The target is a cytoplasmic protein from Pseudomonadota, and the sequence shown may be one domain of it: MPRSVRPLWKDVKTNYKLAGTHSCSLVFPNTCAIRMSEALVAAESALLNHFKTSGKNICPHGYVRGAQDLASILRNVWGKHDLGWVTPGSKPKNITGKRGVICYMNIPGYSGQGHIDLWNKTAPVGQAYWKASPIWFWKL
The starting binder is an antibody Fv, its residues numbered sequentially along each chain, heavy then light: VH: EVQLVESGGGLIQPGGSLRLSCAASGLTISKSAMSWVRQAPGKGLEWVSVINYSGKTKYADSVKGRFTISRDNSKNTLYLQMNSLRAEDTAVYYCARYEGGFDSWGQGTLVTVSS VL: DIQMTQSPSSLSASVGDRVTITCQASQDIYKNLNWYQQKPGKAPKLLIYDASNLHTGVPSRFSGSGSGTDFTFTISSLQPEDIATYYCQQGHEPPLTFGQGTRLEIK

This is the structural model for those sequences.
């Protein structure tokens, strides 16, 4: 599958809103996946149809509600993650210097689907969860 | 653990006003989507209003223009100002947190609107 | 506004029975459907969120399924403590509407 719908990191980052300020925030205020979905669609509008036709749960704007659900869609649309880890315990060395989308699944003590966020070279834009398993990363 | 405690219910005549309070502990109201949900005696549940943590609000059509949801973050308290009350507003009013579902509820406070 | 039609409005069943309650939305709500239990004189209690996920501490005899407009709530083996009224609720968009409720009694 070509990478035609994988947006540039800068365009995703520019559209990545703070919690509580995104379009679906009235009843989904704490949903990292909705914030990521909105940013991805703003950067690459073709992704919206992929989200709406995915069979995954979405908000009224078509944004994906769950982090693992969004990661599954991105795997289908962008292909296999560029980097992945199973409970690395701390920041893996091979993510350093890279920018992209990172998804943390099966986070210990976390009741939701996990967390999805932007990664900026050496640090998360939001939060990191290095005890998650698996962790998937796509370069943007 | 989360506790939500409503107060301010009572008997009021049609056209009157009443303010309900919901004191919260174990959660921060300013970082939650908070709602009022009501239940008329012997009837089902009816969503009334929501305020999210950015301060945006929405109301059921049946109460729009008469009810105002608000919060006081320093007191960690949710409010419902009810004006121009009608007999059909008679219900138990619940304070609830919405987190992909109403996962925390108060005990409810009864509002009776009757001549 | 999204209308939620719940059926049946009441039912009686014996301990150990499989109980099924259905809920229909007036438009596609994907999986944004929640189920609640309310015992007399008590606040509702969330059982299932997003159609099929058990809320923390909810016994495994409760389950939910469905997507789109048609949803099912199941108690696999009815227990005496399950006497209650059950509500579905769409969480897709405000107004966050509820079904009319299903009153469940034990024979």
């Amino acid at each position: 599958m070509p990478r035609s719908v994988r947006p540039l990191w800068k365009d995703v980052k520019t559209n990545y809103k703070l919690a509580g300020t995104h379009s679906c925030s009235l009843v989904f205020p704490n949903t990292c996946a909705i914030r990521m979905s909105e940013a991805l669609v703003a950067a690459e509008s073709a992704l919206l149809n992929h989200f709406k036709t995915s069979g995954k749960n979405i908000c009224p704007h078509g944004y994906v509600r769950g982090a693992q659900d969004l990661a599954s869609i991105l795997r289908n649309v962008w292909g296999k993650h560029d980097l992945g880890w199973v409970t690395p315990g701390s920041k893996p060395k091979n993510i350093t210097g890279k920018r992209g989308v990172i998804c943390y699944m099966n986070i210990p003590g976390y009741s939701g689907q996990g967390h999805i966020d932007l990664w900026n070279k050496t640090a998360p834009v939001g939060q990191a969860y290095w005890k998650a398993s698996p962790i998937w990363f796509w370069k943007l | 653990e989360v506790q939500l405690v409503e107060s301010g219910g009572g008997l009021i005549q049609p056209g009157g006003s009443l303010r309900l309070s919901c004191a919260a502990s174990g959660l921060t109201i300013s970082k939650s989507a908070m709602s009022w949900v009501r239940q008329a005696p012997g009837k089902g549940l009816e969503w009334v209003s929501v305020i999210n943590y950015s301060g945006k609000t929405k109301y059921a059509d049946s109460v729009k223009g008469r009810f105002t949801i608000s919060r006081d973050n320093s007191k960690n308290t949710l409010y419902l100002q009810m004006n121009s009350l009608r007999a059909e507003d008679t219900a138990v009013y619940y304070c609830a947190r919405y987190e992909g579902g109403f996962d925390s509820w108060g005990q409810g406070t009864l509002v009776t609107v009757s001549s | 506004d999204i209308q939620m039609t719940q059926s049946p409005s009441s039912l009686s069943a014996s301990v150990g029975d499989r109980v099924t309650i259905t809920c229909q939305a007036s438009q596609d709500i994907y999986k944004n459907l929640n189920w609640y239990q309310q015992k007399p004189g008590k606040a509702p209690k969330l059982l299932i969120y997003d159609a099929s996920n058990l809320h923390t501490g909810v016994p495994s005899r409760f389950s939910g399924s469905g997507s789109g407009t048609d949803f099912t709530f199941t108690i696999s083996s009815l227990q005496p403590e399950d006497i209650a009224t059950y509500y579905c609720q769409q969480g897709h968009e405000p107004p966050l509407t509820f079904g009319q409720g299903t009153r469940l009694e034990i024979k």
Everything said below about structure and binding was computed, drawn from a model's own scoring of the interface, and nothing was measured.

The opening variant combined heavy N52W in CDR-H2 with light N32S in CDR-L1. With both edits in place, the complex with the target was predicted to form much less readily, so the starting design remained the running best. There, heavy Asn52 hydrogen-bonded to the side chain and backbone of target Ser25 and packed against Ser25 and Leu26. Light Asn32 hydrogen-bonded to target Asn57 and Arg65 and to the backbone of Ile58. The variant's pose was too uncertain to show what replaced these contacts. Trp is far bulkier than Asn, and Ser is shorter, so both polar networks were probably disturbed, but the pair can't be separated.

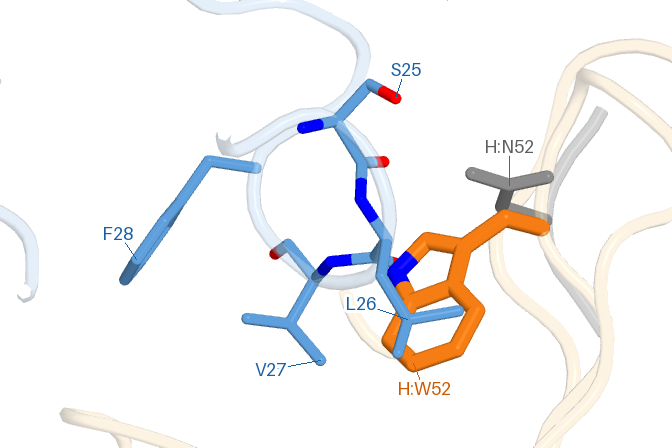
Heavy N52W laid onto the earlier design's pose, with the old side chain in gray, the new one in orange and target Ser25, Leu26, Val27 and Phe28 in blue. In every panel, a dashed line is a polar contact in that particular model; some don't hold up in repeat predictions, and the text doesn't count them.

The next variant, again built on the starting design, carried heavy Y53H in CDR-H2 and heavy E99D in CDR-H3. Predicted binding went down, and by a wide margin; the running best stood. Heavy Tyr53 had packed on target Ala19, Gly20 and Pro29 while hydrogen-bonding to the backbones of Gly20 and Pro29. Heavy Glu99 had hydrogen-bonded to target Asn30 and packed on it. No reliable pose came back for the variant. His offers a smaller ring than Tyr, and Asp is shorter than Glu, so either edit could have weakened its contacts, and nothing here says which mattered more.

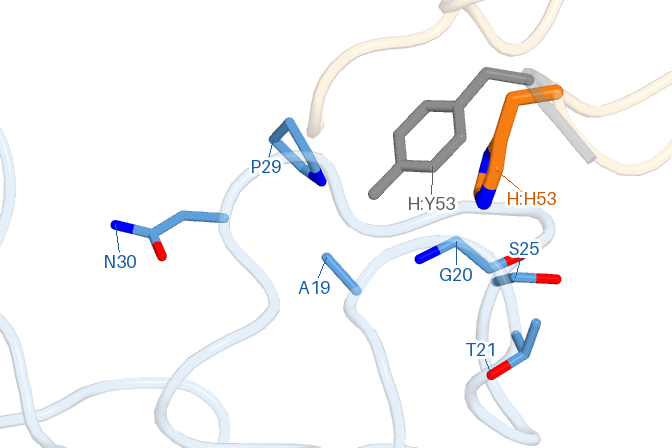
Heavy Y53H beside target residues Ala19, Gly20, Thr21, Ser25, Pro29 and Asn30.

Three edits came together in the following variant: heavy S54Q in CDR-H2, and light H92F and P94L in CDR-L3. Assessed for binding to the target, it was predicted to bind more strongly than the running best and took its place. Heavy Ser54 had hydrogen-bonded to the backbone of target Gly20; Gln54 kept that bond and added one to Ser25. Light Phe92 packed on target Cys59 and Pro60 as His92 had, and Leu94 held the same contacts with Leu26 and Val27 as Pro94. Some contacts were lost: heavy Ala33 with Pro29, Asn52's bond to the Ser25 side chain, and Tyr53's packing on Ala19. The longer amide and the more hydrophobic light-chain residues plausibly outweighed those losses, though the three edits share the credit.

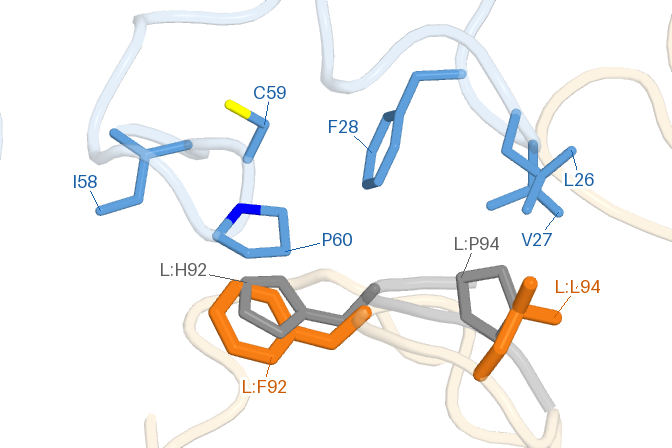
Light H92F and P94L beside target residues Leu26, Val27, Phe28, Ile58, Cys59 and Pro60.

From this new running best, a variant took heavy Q54L in CDR-H2 and light D50L in CDR-L2. Its complex with the target was expected to form much less readily, and neither edit was kept. Heavy Gln54 had been hydrogen-bonding to target Ser25 and to the backbone of Gly20, while light Asp50 formed a salt bridge with target Arg65. The model settled on no dependable pose. Leu can supply neither a hydrogen bond nor a charge, so both polar contacts should have gone, but their separate costs were not resolved.

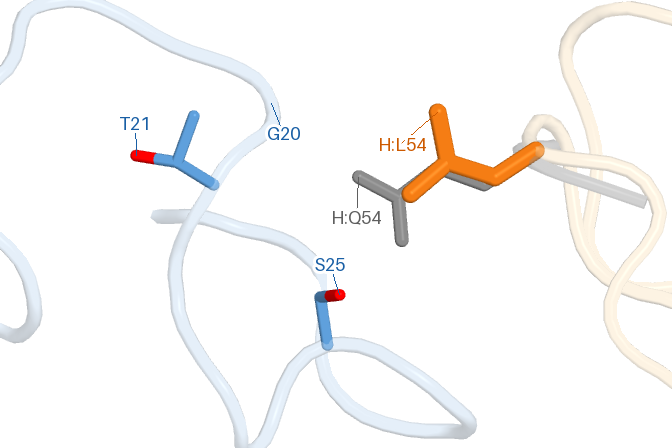
Heavy Q54L laid onto the earlier design's pose, beside target residues Gly20, Thr21 and Ser25.

Light N53T in CDR-L2 and light F92K in CDR-L3 were then tried together. Predicted binding dropped sharply, leaving the running best in place. Light Asn53 had no steady contact with the target to lose, whereas Phe92 packed on target Cys59 and Pro60. The new pose could not be trusted. Swapping an aromatic ring for a charged, flexible chain is a poor exchange against Cys and Pro, which makes F92K the likelier culprit, although N53T was never tested apart from it.

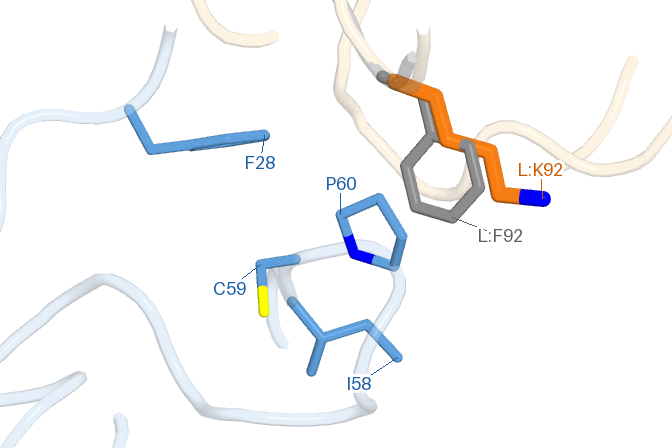
Light F92K laid onto the earlier design's pose, beside target residues Phe28, Ile58, Cys59 and Pro60.

Another light-chain pair followed: Y30K in CDR-L1 and F92V in CDR-L3. Judged on binding to the target, this variant was predicted to bind far less strongly than the running best, which was retained. Light Tyr30 had packed on target Ile58, and light Phe92 on the neighboring Cys59 and Pro60. Where the new side chains went is unclear, since the predicted pose was not reliable. Both edits removed an aromatic ring from this stretch of the target, and that shared loss may underlie the drop.

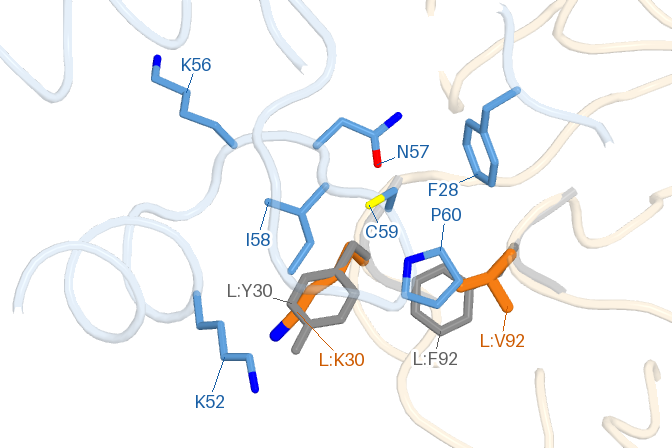
Light F92V and Y30K laid onto the earlier design's pose, beside target residues Phe28, Lys52, Lys56, Asn57, Ile58, Cys59 and Pro60.

Light Y30K was next made on its own. The complex was again predicted to form much less readily, and Tyr30 stayed. This edit alone was therefore enough for a large predicted loss, which leaves the part played by F92V unknown. Instead of packing on target Ile58, light Lys30 made only a marginal contact with Leu18, and the whole pose shifted. Light Lys31 lost its packing on target Asn57 and its backbone hydrogen bond there. Heavy Asn52 exchanged its packing on Leu26 for packing on Val27 and a hydrogen bond to the Leu26 backbone. Lys lacks the broad aromatic face that Tyr can lay against Ile, the probable reason the arrangement gave way.

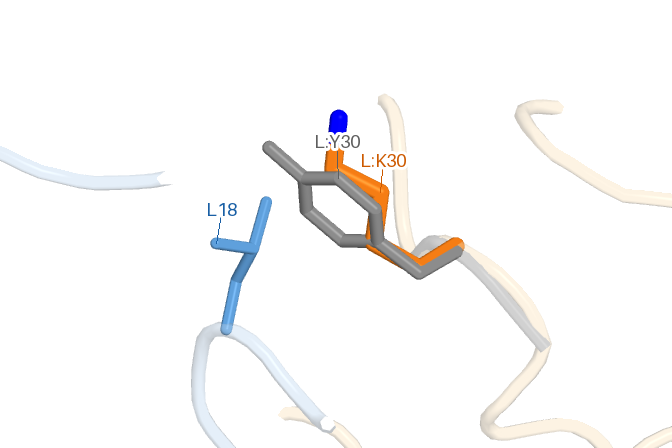
Light Y30K with the old binder laid onto the new pose, beside target Leu18.

One variant spread three edits over both chains: heavy Y53Q and K56T in CDR-H2, and light F92H in CDR-L3. Binding was predicted to fall a long way, and the running best was unchanged. By this stage heavy Tyr53 packed only on target Gly20, and heavy Lys56 just grazed Leu26. Light Phe92 still packed on Cys59 and Pro60. The variant's own contacts could not be read with confidence. His92 had packed on the same two target residues in the starting design, so the contacts don't explain so large a drop, nor do they assign it to any one edit.

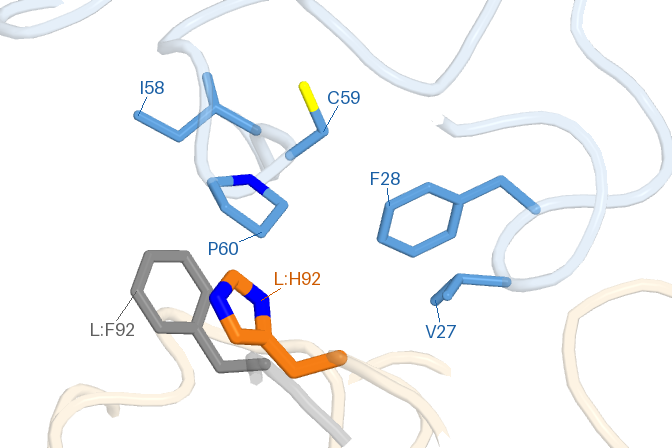
Light F92H beside target residues Val27, Phe28, Ile58, Cys59 and Pro60.

Light D50L in CDR-L2 was then isolated. Assessed for target binding, the variant was predicted to bind much less strongly than the running best, and Asp50 was kept. The edit that had earlier accompanied heavy Q54L was thus damaging by itself in the model, so the effect of Q54L remains open. Asp50 formed a salt bridge with target Arg65. Leu has no charge to pair with that arginine, which offers a simple reason for the loss, though the variant's pose was uncertain.

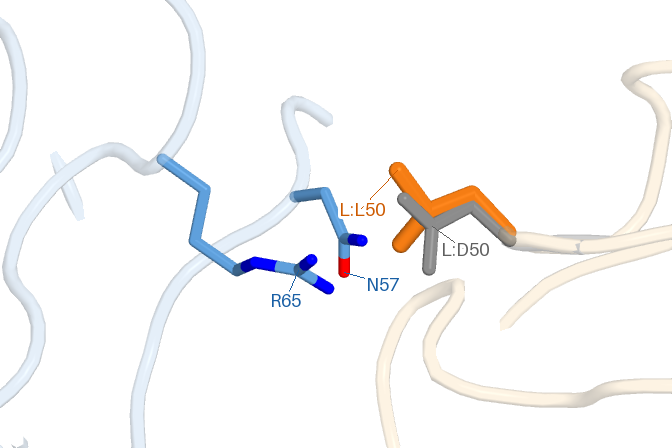
Light D50L laid onto the earlier design's pose, beside target residues Asn57 and Arg65.

Light L94Y, a single edit in CDR-L3, came next. The complex was predicted to form far less readily with it, so Leu94 was retained. Yet the visible contacts looked richer: Tyr94 still packed on target Leu26 and Val27 and also hydrogen-bonded to the Leu26 backbone, while heavy Asn52 gained a hydrogen bond to Ser25. These contacts don't account for the result. The larger, more polar ring may fit less comfortably than Leu, but that is only a guess.

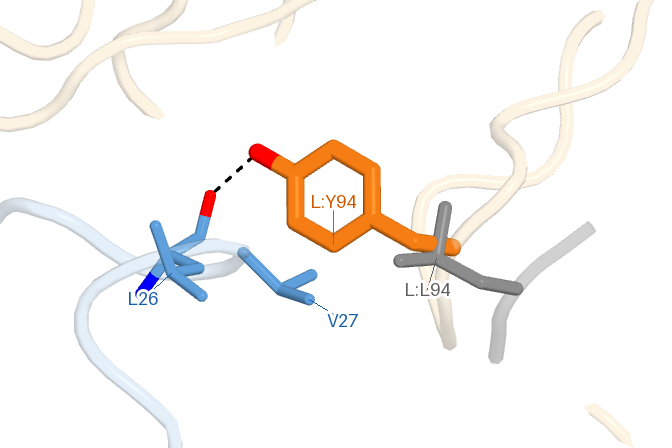
Light L94Y beside target residues Leu26 and Val27.

A further light-chain variant joined I29G in CDR-L1 to G91N in CDR-L3. Predicted binding went down heavily, and neither edit was carried forward. Both positions had sat at the margin of the interface, Ile29 just reaching target Asn57 and Gly91 just reaching Phe28. Little direct contact was therefore at stake, and the variant had no dependable pose to examine. Gly generally makes a loop more flexible and Asn adds bulk where there was none, so disturbed loop shape is a reasonable suspicion for the pair.

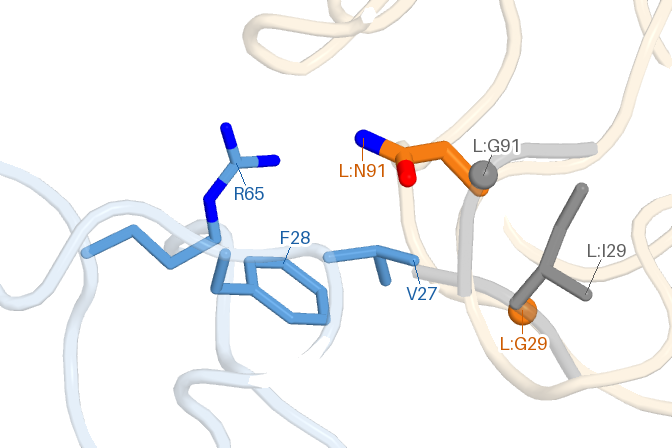
Light G91N and I29G laid onto the earlier design's pose, beside target residues Val27, Phe28 and Arg65.

Heavy K58L in CDR-H2 was paired with light E93F in CDR-L3. On predicted binding to the target, the variant fell well short of the running best, which stayed as it was. Heavy Lys58 had packed on target Leu26, and light Glu93 had made only slight contact with Pro60. The replacement contacts were not modelled with confidence. Two hydrophobic side chains might have been expected to suit Leu and Pro, so the earlier contacts give no clear reason for the loss, and the pair leaves the responsibility undivided.

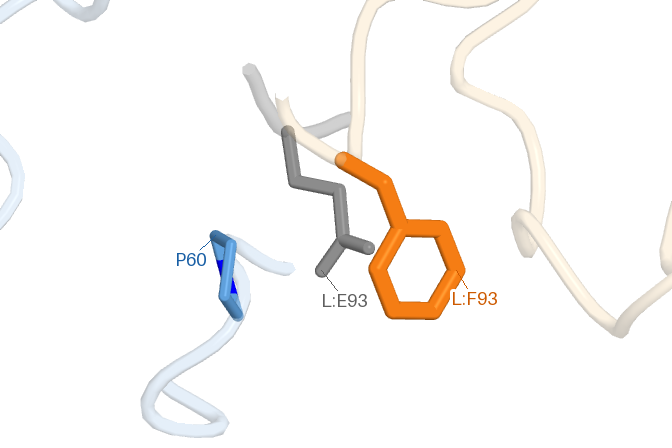
Light E93F laid onto the earlier design's pose, beside target Pro60.

Light N32M in CDR-L1 was tested alone. Its complex was predicted to form much less readily, and Asn32 remained. Asn32 hydrogen-bonded to target Asn57 and Arg65 and to the backbone of Ile58, three polar contacts from one small side chain. Met can't replace them with equivalent hydrogen bonds, which probably explains much of the loss, even though the new pose was too uncertain to inspect.

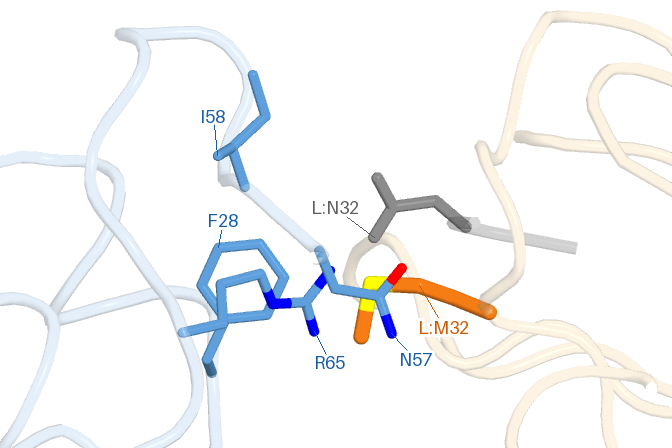
Light N32M beside target residues Phe28, Asn57, Ile58 and Arg65.

The next variant carried two heavy-chain edits, Y53S in CDR-H2 and G100N in CDR-H3. Predicted binding went up, and both edits passed into the running best. Heavy Tyr53 had packed on target Gly20, while Ser53 made no steady contact. Heavy Gly100 had only brushed target Arg65, whereas Asn100 hydrogen-bonded to it. That new polar contact may have more than repaid the lost packing, but the gain belongs to the pair.

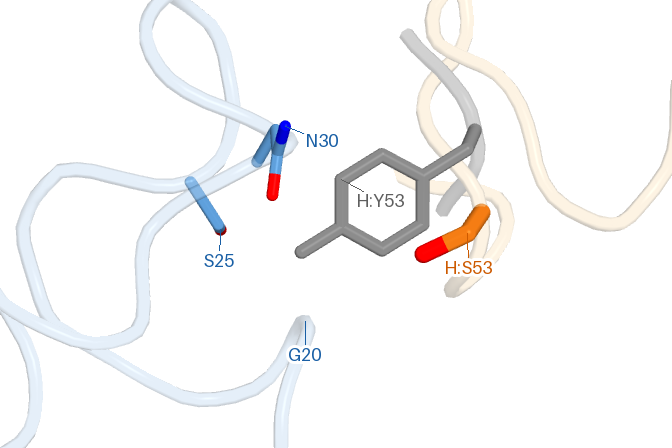
Heavy Y53S beside target residues Gly20, Ser25 and Asn30.

Light E93K in CDR-L3 was then made singly. Assessed for binding to the target, the variant was predicted to bind more strongly than the running best and replaced it. Glu93 had made slight contacts with target Val27 and Pro60; Lys93 packed properly on Pro60. The longer hydrocarbon portion of Lys probably gives the proline more surface to rest against, and here the predicted gain belongs to one edit.

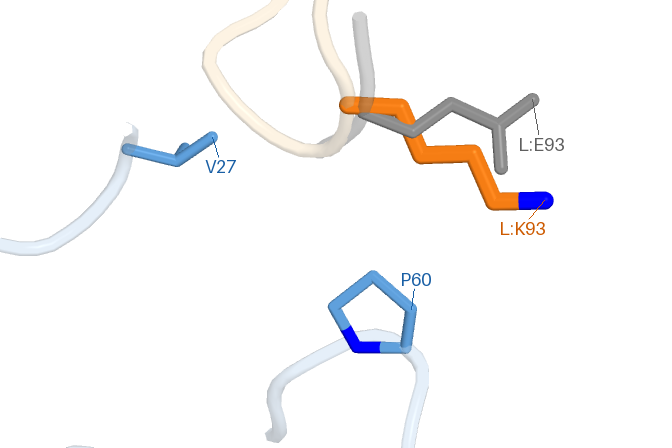
Light E93K beside target residues Val27 and Pro60.

Light N32R returned to CDR-L1, now in the updated background. The complex was predicted to form much less readily, and Asn32 was kept. In this background Asn32 packed on target Phe28 as well as hydrogen-bonding to Asn57, Arg65 and the Ile58 backbone. Arg can form hydrogen bonds, but it is much larger and would bring a positive charge toward target Arg65. Crowding and like-charge repulsion are the likely problems, though the pose was not trustworthy enough to confirm either.

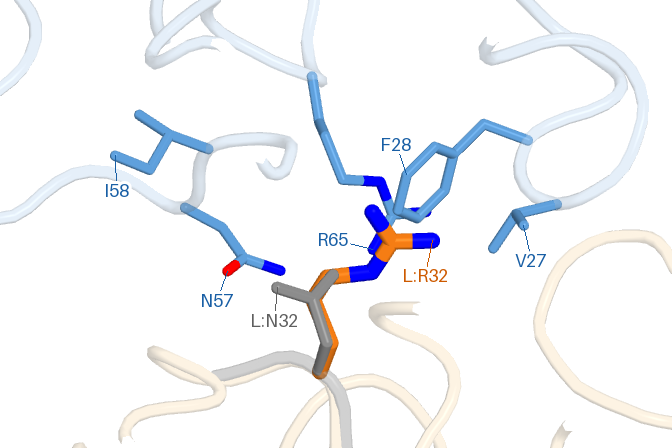
Light N32R laid onto the earlier design's pose, beside target residues Val27, Phe28, Asn57, Ile58 and Arg65.

Heavy V50M in CDR-H2 was combined with light K31V and N32F in CDR-L1. Predicted binding dropped by a large margin, and the running best held. Heavy Val50 had only skimmed target Leu26. Light Lys31 had packed on target Asn57 and hydrogen-bonded to it through its own backbone, while Asn32 held its polar network and its packing on Phe28. No firm pose emerged. Phe can't reproduce Asn32's side-chain hydrogen bonds, a likely contributor, but the three edits can't be ranked.

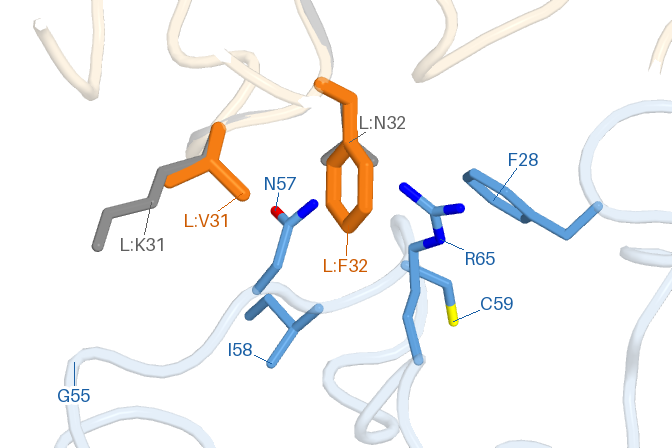
Light N32F and K31V laid onto the earlier design's pose, beside target residues Phe28, Gly55, Asn57, Ile58, Cys59 and Arg65.

The overall best was therefore the design completed by light E93K, which also carried heavy Y53S, S54Q and G100N and light H92F and P94L. It was predicted to bind far better than the starting antibody, through a confidently modelled interface: VH: EVQLVESGGGLIQPGGSLRLSCAASGLTISKSAMSWVRQAPGKGLEWVSVINSQGKTKYADSVKGRFTISRDNSKNTLYLQMNSLRAEDTAVYYCARYENGFDSWGQGTLVTVSS VL: DIQMTQSPSSLSASVGDRVTITCQASQDIYKNLNWYQQKPGKAPKLLIYDASNLHTGVPSRFSGSGSGTDFTFTISSLQPEDIATYYCQQGFKLPLTFGQGTRLEIK

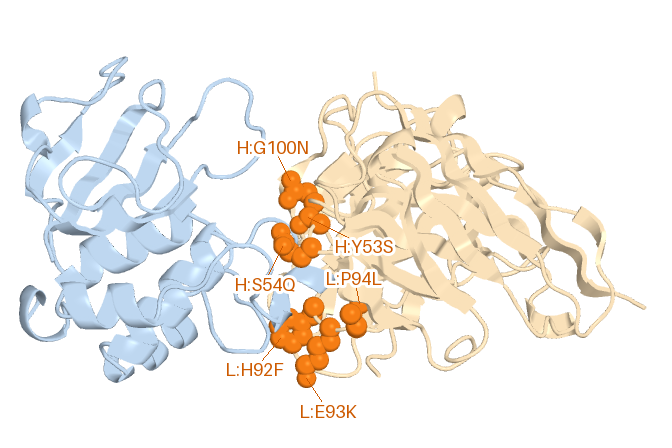
The whole final complex, with the target in pale blue, the binder in pale orange and the side chains that differ from the start as orange spheres.

The predictions favor a binder that meets this target with a precise polar cluster in the light chain, flanked by hydrophobic packing. Light position 32 calls for Asn: Met and Arg each failed alone, and Ser and Phe failed in company. Light position 50 needs the negative charge of Asp to pair with target Arg65. Position 30 favors aromatic Tyr against target Ile58, and Lys there should be avoided.

In CDR-L3, Leu94 suits target Leu26 and Val27 better than Tyr, despite Tyr's extra hydrogen bond. Lys93 is favored over Glu for packing on Pro60. Phe92 sits well on Cys59 and Pro60, but it arrived with other edits, and its replacements were never tested alone.

The heavy chain's lessons are less certain. Asn52 and Lys58 contact target Ser25 and Leu26 in the final model, and the variants that changed them fared badly, though always with a second edit. Gln54 came in with a successful group and finally packed on Gly20. Tyr53 proved dispensable when Ser53 came with Asn100, whose hydrogen bond to Arg65 was not among the final design's main contacts. Above all, the predictions advise against giving up the light chain's matched polar contacts for bulk or grease, and against judging an edit by its contact list alone.